# A nanobody against a Mesorhizobium four-helix bundle protein

The target was a four-helix bundle protein from Mesorhizobium.

Target sequence: MWFLLTSIKLAFPKMEQYALADQLRRSSKGICANLAEGFAKQTHSKPEFARFISMAMGSCSEVETWISYAFDLGYISQTQHDDWLRSYAHIYGMLINLREKLK

Starting nanobody, numbered sequentially along the chain: QVQLQESGGGSVQAGGSLTLSCAASGYTSIILVMGWFRQAPGKENEGVAAISSSGGATTYADSVKGRFTISRDNAKDTVYLRMNSLKPEDTAIYYCASLSIPLSTGLFNIYWGQGTQVTVSS

Backbone model:
């Protein structure tokens, strides 16, 4: 579950496959990068922290899009696709919960 | 539960340097972000710097950019705040904090250390 947020290597044999793996890694890192920036602002502005959480949710949606592309192109298995989508749907729900606590 | 222990605080002359450390423990939690906050006498708590655990993404308050550096040790779950060119206005209690997911709940929570005093004399 957590491995997508902490970056892992995807073994893609072709250059176009490497570009897609790079997008997956960037989008996954974007979740935590937005959380880090919002976290630093939490004691100053709860609404600004909430905005960064919403941007992290956007990064989750990007990851889901790239997971779907990787599966459709045959780069990942059905098991990887299902496991990764489930993980990011769970992360998305946790981000909703965190943002609601800031209202 | 994430437990945070700060160290490295103390007194220093203006223009000097200090490095704060924050060791995180809590093997039942996933730590996503760690950061430093400070509270000076008569002022509100303010964020100083934060770092993500996955990608090393950093952010800084404008008042410390170019003088302070946050970093982490991947092997020890420890973050550092290297503070250079210290000024009297940097005098504060510095708190380590984390944004973490306890495995017991699966929900984000924010954890705070006890704080360490930094005093900068003119």
């Amino acid at each position: 579950m957590w491995f997508l947020l902490t970056s892992i290597k995807l073994a893609f044999p072709k250059m176009e496959q490497y570009a897609l793996a790079d997008q997956l890694r960037r989008s996954s890192k974007g979740i935590c990068a937005n959380l880090a920036e919002g976290f630093a602002k939490q004691t100053h502005s709860k609404p600004e922290f909430a905005r960064f959480i919403s941007m992290a949710m956007g990064s989750c949606s990007e990851v889901e899009t790239w997971i779907s592309y990787a599966f459709d192109l045959g780069y990942i298995s059905q098991t990887q696709h299902d496991d990764w989508l489930r993980s990011y749907a769970h992360i998305y729900g946790m981000l909703i919960n965190l943002r609601e606590k800031l209202k | 539960q994430v437990q945070l222990q700060e160290s490295g605080g103390g007194s220093v002359q203006a223009g000097g340097s200090l490095t704060l450390s924050c060791a995180a423990s809590g093997y039942t939690s996933i730590i996503l972000v760690m950061g430093w906050f400070r509270q000076a006498p008569g002022k509100e708590n303010e964020g100083v710097a934060a770092i993500s655990s996955s990608g090393g993404a950093t952010t800084y308050a404008d008042s410390v950019k170019g003088r302070f550096t946050i970093s982490r040790d991947n092997a020890k779950d420890t973050v550092y705040l290297r503070m250079n060119s210290l000024k009297p206005e940097d005098t504060a209690i510095y708190y380590c904090a984390s944004l973490s997911i306890p495995l017991s709940t699966g929900l984000f929570n924010i954890y705070w250390g006890q704080g360490t005093q930094v005093t900068v004399s003119s």

Nothing was measured in the laboratory; all structures and effects on binding were computed predictions.

## 1. Gly106→Lys and Ile110→Lys

When Gly106→Lys and Ile110→Lys were made in the binder's CDR3, predicted binding fell sharply. Gly106 had grazed the target's His90 and Met94, while Ile110 had rested against its Phe39. The variant could not be placed reliably on the target. Putting a charge where a hydrocarbon had met an aromatic ring was a plausible cause, and the starting design remained the template.

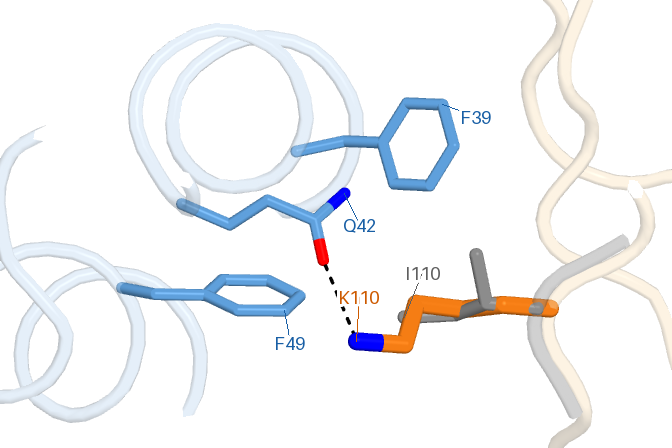
Ile110→Lys beside target Phe39, Gln42 and Phe49, with the old side chain gray, the new one orange and target residues blue. Each close-up shows one of several predicted models, with close polar atoms joined by dashes; the description keeps to bonds found in a majority of the models.

## 2. Leu32→Val and Leu99→Gly

Incorporating Leu32→Val in CDR1 and Leu99→Gly in CDR3 greatly reduced predicted affinity. The binder's Leu32 had touched target Trp2, and Leu99 had lain against target Leu35, Phe39 and Leu98. No dependable binding geometry emerged. Both replacements removed hydrophobic surface, and glycine probably left a cavity as well as loosening the loop. Neither was kept.

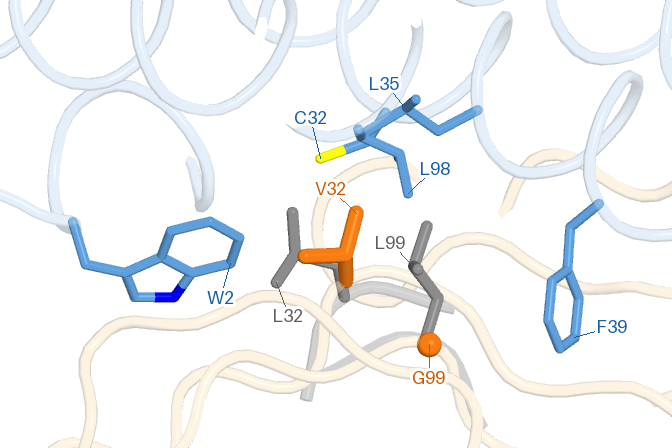
Leu32→Val and Leu99→Gly, overlaid on the template's pose, with target Trp2, Leu35, Phe39 and Leu98.

## 3. Ser54→Leu and Gly106→Asp

With Ser54→Leu in CDR2 and Gly106→Asp in CDR3, the binder was predicted to bind more readily. Serine had only brushed target Cys32, whereas leucine reached both Cys32 and Phe3. Aspartate turned a marginal approach to target His90 into a hydrogen bond, a natural pairing of carboxylate and imidazole. Either gain could have contributed, and this variant became the template.

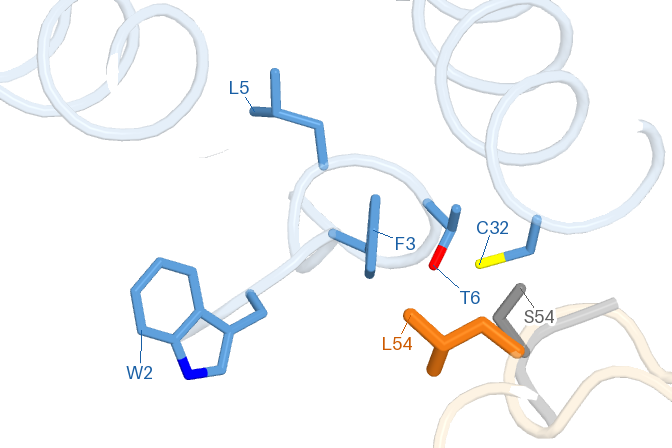
Ser54→Leu near target Trp2, Phe3 and Cys32.

## 4. Leu54→Gln and Ile101→Asp

Once Leu54→Gln and the CDR3 replacement Ile101→Asp were introduced, the template was outperformed in predicted binding. Gln54 exchanged target Phe3 and Cys32 for Leu4, while Asp101 gave up isoleucine's contact with target Met94 and found no steady partner.

Elsewhere, the binder's Ala57 and Thr59 gained target Cys32 and Ala36, respectively. Its Leu99 and Phe108 lost target Leu35, and Phe108 also lost Leu95. These mixed shifts did not readily explain the improvement, but both replacements were carried forward.

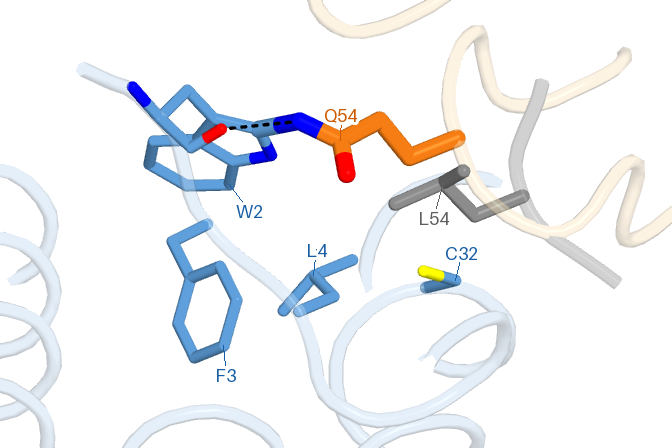
Leu54→Gln among target Trp2, Phe3, Leu4 and Cys32.

## 5. Val33→Ile, Gly55→Thr and Asp106→Ile

For Val33→Ile in CDR1, Gly55→Thr in CDR2 and Asp106→Ile in CDR3, predicted binding deteriorated steeply relative to the template. Ile33 met the same target residues as valine, Leu35, Ala36 and Phe39, and Thr55 firmed up faint contacts with target Thr6 and Cys32.

Ile106 still touched target Met94 but could not hydrogen-bond to His90. The binder's Asn45 also lost a hydrogen bond to target Thr43, and Gln54 and Ala57 drew away from target Leu4 and Cys32. These losses may have outweighed the added packing, and the template stood.

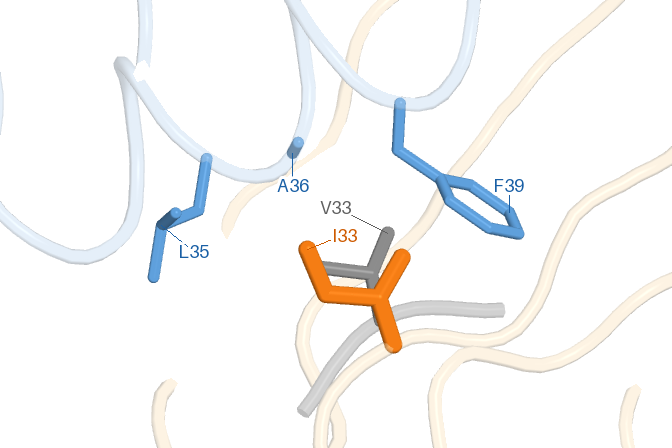
Val33→Ile against target Leu35, Ala36 and Phe39.

## 6. Leu32→Ile, Val33→Ile and Phe108→Leu

When Leu32→Ile, Val33→Ile and the CDR3 replacement Phe108→Leu were made together, predicted binding went up. Ile32 kept target Trp2 but released Leu35, and Ile33 retained valine's partners. Phe108 had been touching only target Met94; leucine added Trp2 and Leu98, and its backbone hydrogen-bonded to target Lys101.

The smaller, flexible side chain seemed to settle better than the rigid ring, although its effect was not isolated. The result also suggested that Ile33 alone had not caused the previous decline. All three replacements entered the template.

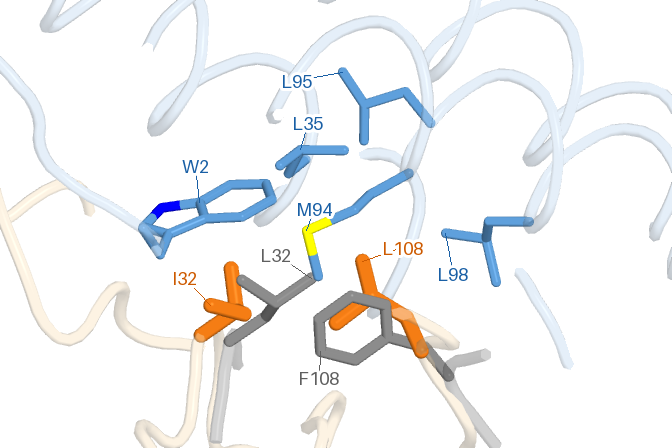
Phe108→Leu and Leu32→Ile with target Trp2, Leu35, Met94 and Leu98.

## 7. Gly35→Leu and Ser98→Arg

Incorporating Gly35→Leu in CDR1 and Ser98→Arg in CDR3 lowered predicted affinity drastically. Both original binder residues had lain at the fringe of target Phe39, and the variant yielded no trustworthy complex. Their light contact need not have meant spare room: larger side chains may have crowded the ring or disturbed the nanobody's own packing. Both were discarded.

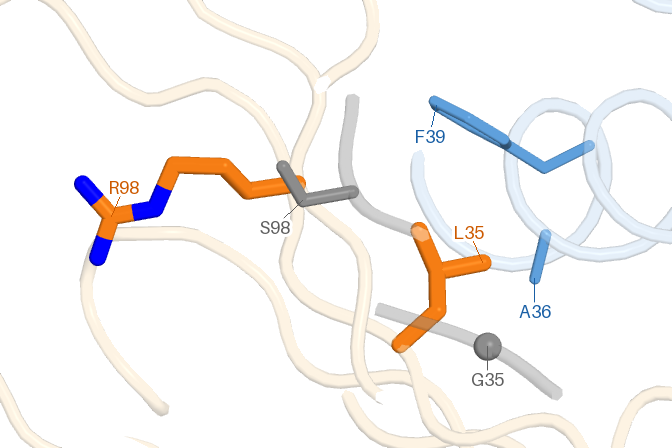
Gly35→Leu and Ser98→Arg near target Ala36 and Phe39.

## 8. Ser52→Phe, Leu108→Phe and Ile110→Leu

Carrying Ser52→Phe in CDR2 with Leu108→Phe and Ile110→Leu, the binder was predicted to bind far less readily. In the template, Ser52 had adjoined target Cys32, Leu108 had bridged target Trp2, Met94 and Leu98, and Ile110 had met target Phe39 and Gln42. The variant's position was too uncertain to assign contacts. Earlier templates had accommodated Phe108, so suspicion fell more on the bulk at 52 or the altered branching at 110. The template was retained.

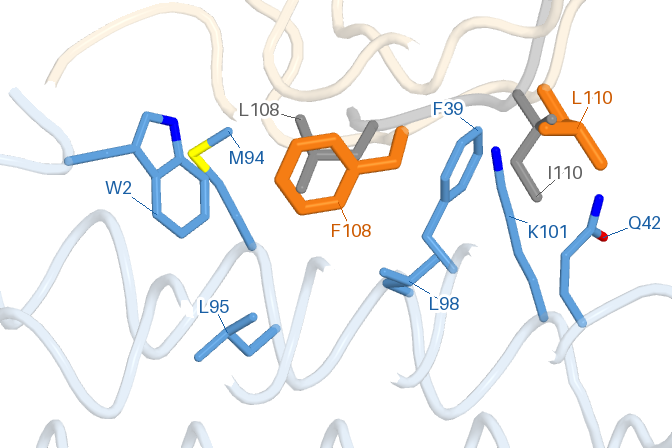
Leu108→Phe and Ile110→Leu with target Trp2, Phe39, Gln42, Met94 and Leu98.

## 9. Ile32→Leu, Ile33→Val and Gln54→Ser

After Ile32→Leu, Ile33→Val and Gln54→Ser restored three starting residues, the template remained the better predicted binder. Val33 preserved its position's contacts, but Leu32 only skimmed target Trp2. The binder's Leu108 also lost that tryptophan, although Ser53 gained it.

In this template, Gln54 had hydrogen-bonded to the backbone of target Trp2 and Leu4. Serine, presumably too short, made neither bond. A looser hold on the target's N-terminal loop was the likely cost, and the reversions were dropped.

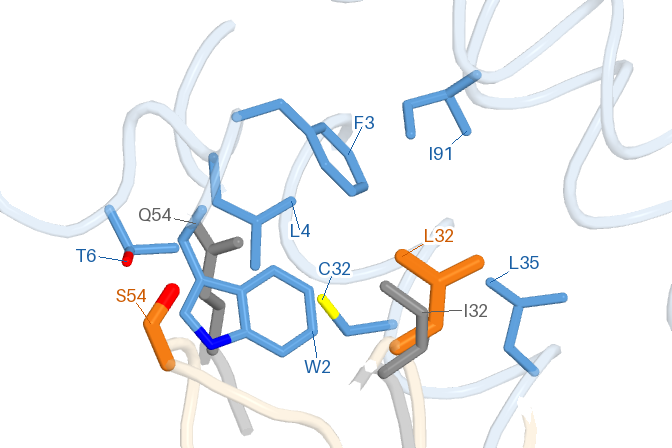
Gln54→Ser and Ile32→Leu beside target Trp2, Phe3, Leu4 and Leu35.

## 10. Ser52→Tyr and Ala57→Ser

With the CDR2 pair Ser52→Tyr and Ala57→Ser, predicted binding deteriorated relative to the template. Ser57 kept alanine's contacts with target Cys32 and Ala33. Tyr52 retained Cys32, reached target Leu5 and Thr6, and hydrogen-bonded to the backbone of Trp2.

However, the binder's Gln54 lost its backbone hydrogen bonds while gaining target Phe3, and Ile33 lost target Ala36. The ring appeared to win its contacts at its neighbors' expense, and the pair was not adopted.

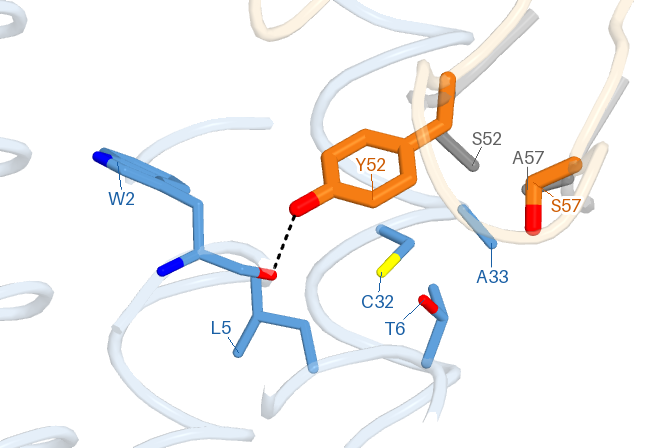
Ser52→Tyr and Ala57→Ser with target Trp2, Leu5, Thr6, Cys32 and Ala33.

## 11. Ile33→Leu and Ile110→Leu

When Ile33→Leu and Ile110→Leu were made, predicted binding dropped a long way. Each leucine kept the same target partners, including Phe39, so the direct contacts did not explain the loss. The binder's Ala50 gained that ring while Ala97 lost it, and Asn45 lost a hydrogen bond to target Thr43. Moving the side-chain branch away from the backbone may have reseated the binder unfavorably. The template kept both isoleucines.

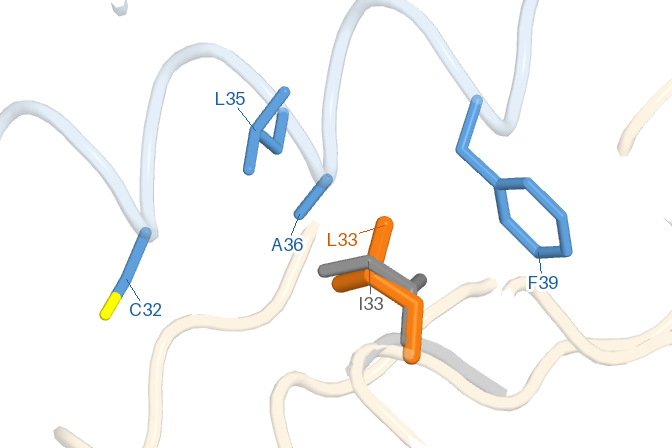
Ile33→Leu beside target Cys32, Leu35, Ala36 and Phe39.

## 12. Ile33→Trp, Ala97→Thr and Asp106→Thr

Incorporating Ile33→Trp with Ala97→Thr and Asp106→Thr in CDR3 severely reduced predicted affinity. The binder's Ile33 and Ala97 had both contacted target Phe39, and Asp106 had bonded to target His90. No reliable arrangement was found for the variant. Enlarging two residues around the same ring, especially to tryptophan, probably overfilled the site. The template was unchanged.

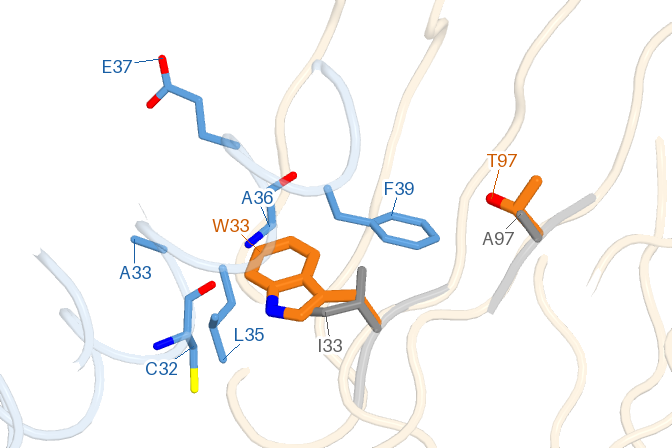
Ile33→Trp and Ala97→Thr, overlaid on the template's pose, with target Leu35, Ala36 and Phe39.

## 13. Ala57→Leu, Asp101→Asn and Leu108→Ile

Bearing Ala57→Leu, Asp101→Asn and Leu108→Ile, the binder was predicted to bind less readily. Leu57 extended its reach to target Lys29, Asn101 gained a hydrogen bond to target Trp2, and Ile108 reproduced leucine's contacts.

Yet the binder's Ser52 left target Cys32, and Gln54 again lost its backbone hydrogen bonds as it and Ser53 met target Phe3. As with Tyr52, added bulk in CDR2 may have displaced a useful arrangement. None of the replacements was retained.

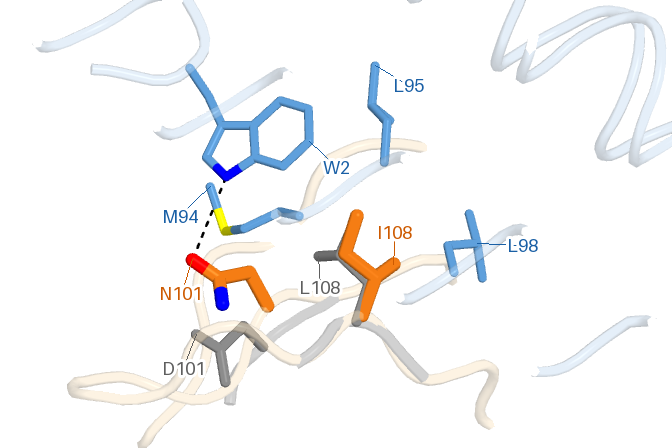
Leu108→Ile and Asp101→Asn with target Trp2, Met94, Leu95 and Leu98.

## 14. Ile30→Tyr and Gly55→Tyr

With Ile30→Tyr in CDR1 and Gly55→Tyr in CDR2, the template was roughly matched in predicted binding. Tyr30 traded target Trp2 for Met1. Where glycine had made only glancing contacts, Tyr55 spread across target Leu4, Thr6, Ser28, Lys29 and Cys32, hydrogen-bonding to Ser28 and the Leu5 backbone.

The binder's Gln54 gained target Thr6 and exchanged its bond to the Trp2 backbone for another to the same residue. Gains and losses may have canceled, and the larger interface did not displace the template.

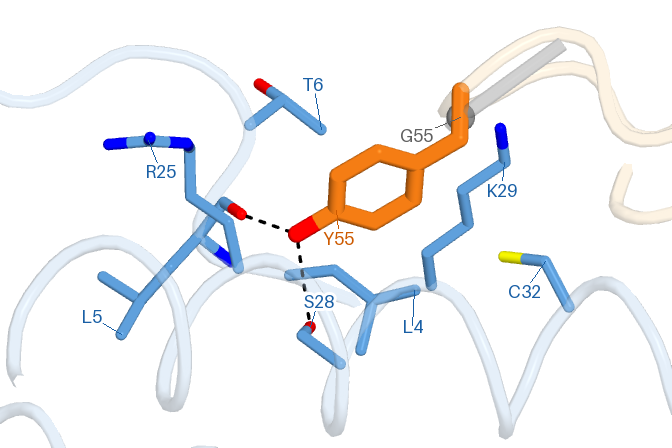
Gly55→Tyr among target Leu4, Leu5, Thr6, Ser28, Lys29 and Cys32.

## 15. Gly35→Ala, Ser98→Gly and Leu99→Met

For Gly35→Ala, Ser98→Gly and Leu99→Met, predicted binding deteriorated greatly relative to the template. All three binder positions had bordered target Phe39, with Leu99 also touching target Leu98. The complex could not be modelled with confidence. Even modest changes in volume or backbone flexibility seemed poorly tolerated here, though the responsible replacement was unclear. The variant was set aside.

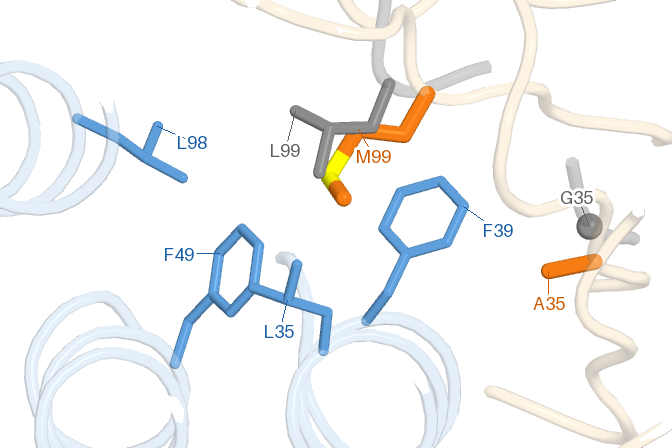
Leu99→Met and Gly35→Ala near target Leu35, Phe39, Phe49 and Leu98.

## 16. Ala57→Tyr and Ser98→Asp

When Ala57→Tyr and Ser98→Asp were made, predicted binding fell heavily, and no credible docking emerged. The binder's Ala57 had sat against target Cys32 and Ala33, where a large ring might not have fitted. Aspartate could also have buried a charge near target Phe39, which Ser98 had grazed. The template stayed in place.

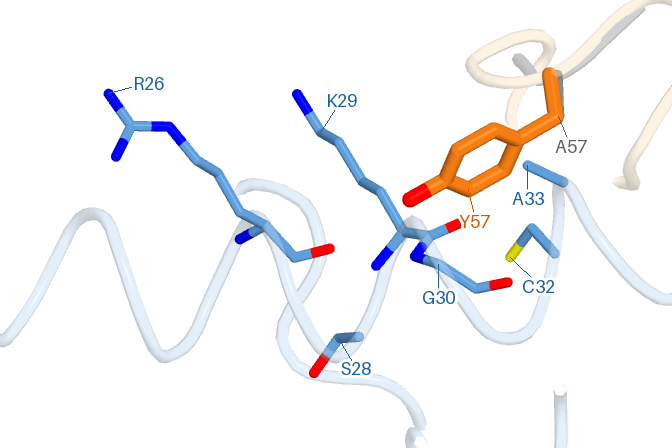
Ala57→Tyr, overlaid on the template's pose, with target Lys29, Cys32 and Ala33.

## 17. Ile33→Met, Gln54→Val and Asp106→Ile

Incorporating Ile33→Met, Gln54→Val and Asp106→Ile cut predicted affinity sharply. Met33 kept isoleucine's partners. Val54 touched target Phe3 but could not reproduce glutamine's hydrogen bonds. Ile106 lay against target His90, Gly93 and Met94 and bonded through its backbone to Asn97, but forfeited the hydrogen bond to His90.

The binder's Ile32 gained target Phe3, while Ala97 lost target Phe39 and Leu108 lost Trp2. Nonpolar packing apparently failed to repay the lost interactions, and the template was kept.

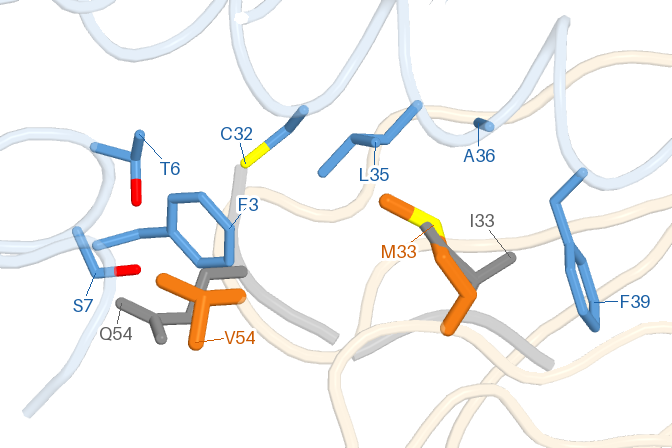
Ile33→Met and Gln54→Val with target Phe3, Cys32, Leu35, Ala36 and Phe39.

## 18. Ile33→Val and Asp106→Ser

With Ile33→Val and Asp106→Ser, the binder was predicted to bind about as before. Valine still met target Leu35, Ala36 and Phe39. Serine made less contact with target His90 but preserved the hydrogen bond, suggesting that this bond mattered more than a negative charge. Lacking a clear advantage, the variant did not replace the template.

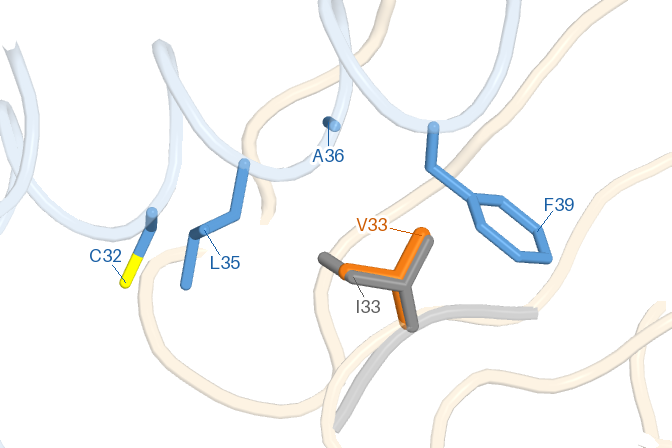
Ile33→Val beside target Cys32, Leu35, Ala36 and Phe39.

## What the predictions favored

The best design was variant 6, which carried Leu32→Ile, Val33→Ile, Ser54→Gln, Ile101→Asp, Gly106→Asp and Phe108→Leu. Its interface was modelled with confidence, and its predicted binding far exceeded that of the starting nanobody.

Final sequence: QVQLQESGGGSVQAGGSLTLSCAASGYTSIIIIMGWFRQAPGKENEGVAAISSQGGATTYADSVKGRFTISRDNAKDTVYLRMNSLKPEDTAIYYCASLSDPLSTDLLNIYWGQGTQVTVSS

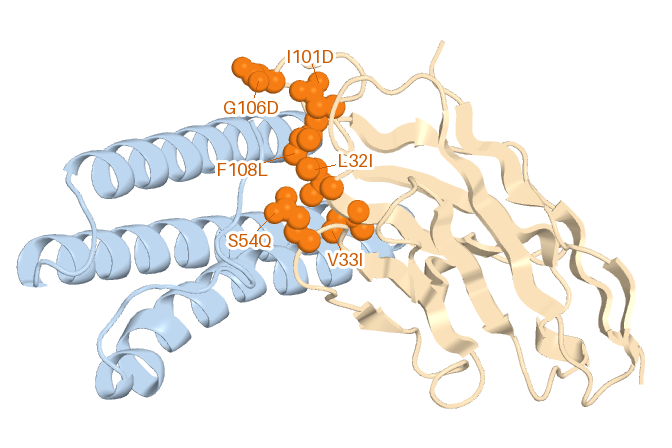
The final complex, with the target pale blue, the binder pale orange and side chains that differ from the start as orange spheres.

Because replacements were always combined, preferences at single positions remained inferences. The predictions favored a close hydrophobic fit around target Phe39, supplied by the binder's Ile or Val33, Phe37, Ala97, Leu99 and Ile110, with Gly35 and Ser98 left intact. Framework Asn45 and Trp112 held target Thr43. An aliphatic Leu108 linked target Trp2, Met94 and Leu98, with Ile30 and Ile32 also meeting the tryptophan.

At the edges, the predictions favored polar partners: Gln54 for the target's N-terminal backbone, and Asp or Ser106 for target His90. Small residues at binder positions 52 and 57 suited the helix around target Cys32, whereas position 55 had room for tyrosine without evident net benefit. The changes to avoid were added bulk, charge, cavities or altered branching around target Phe39, and new contacts gained at the cost of established hydrogen bonds.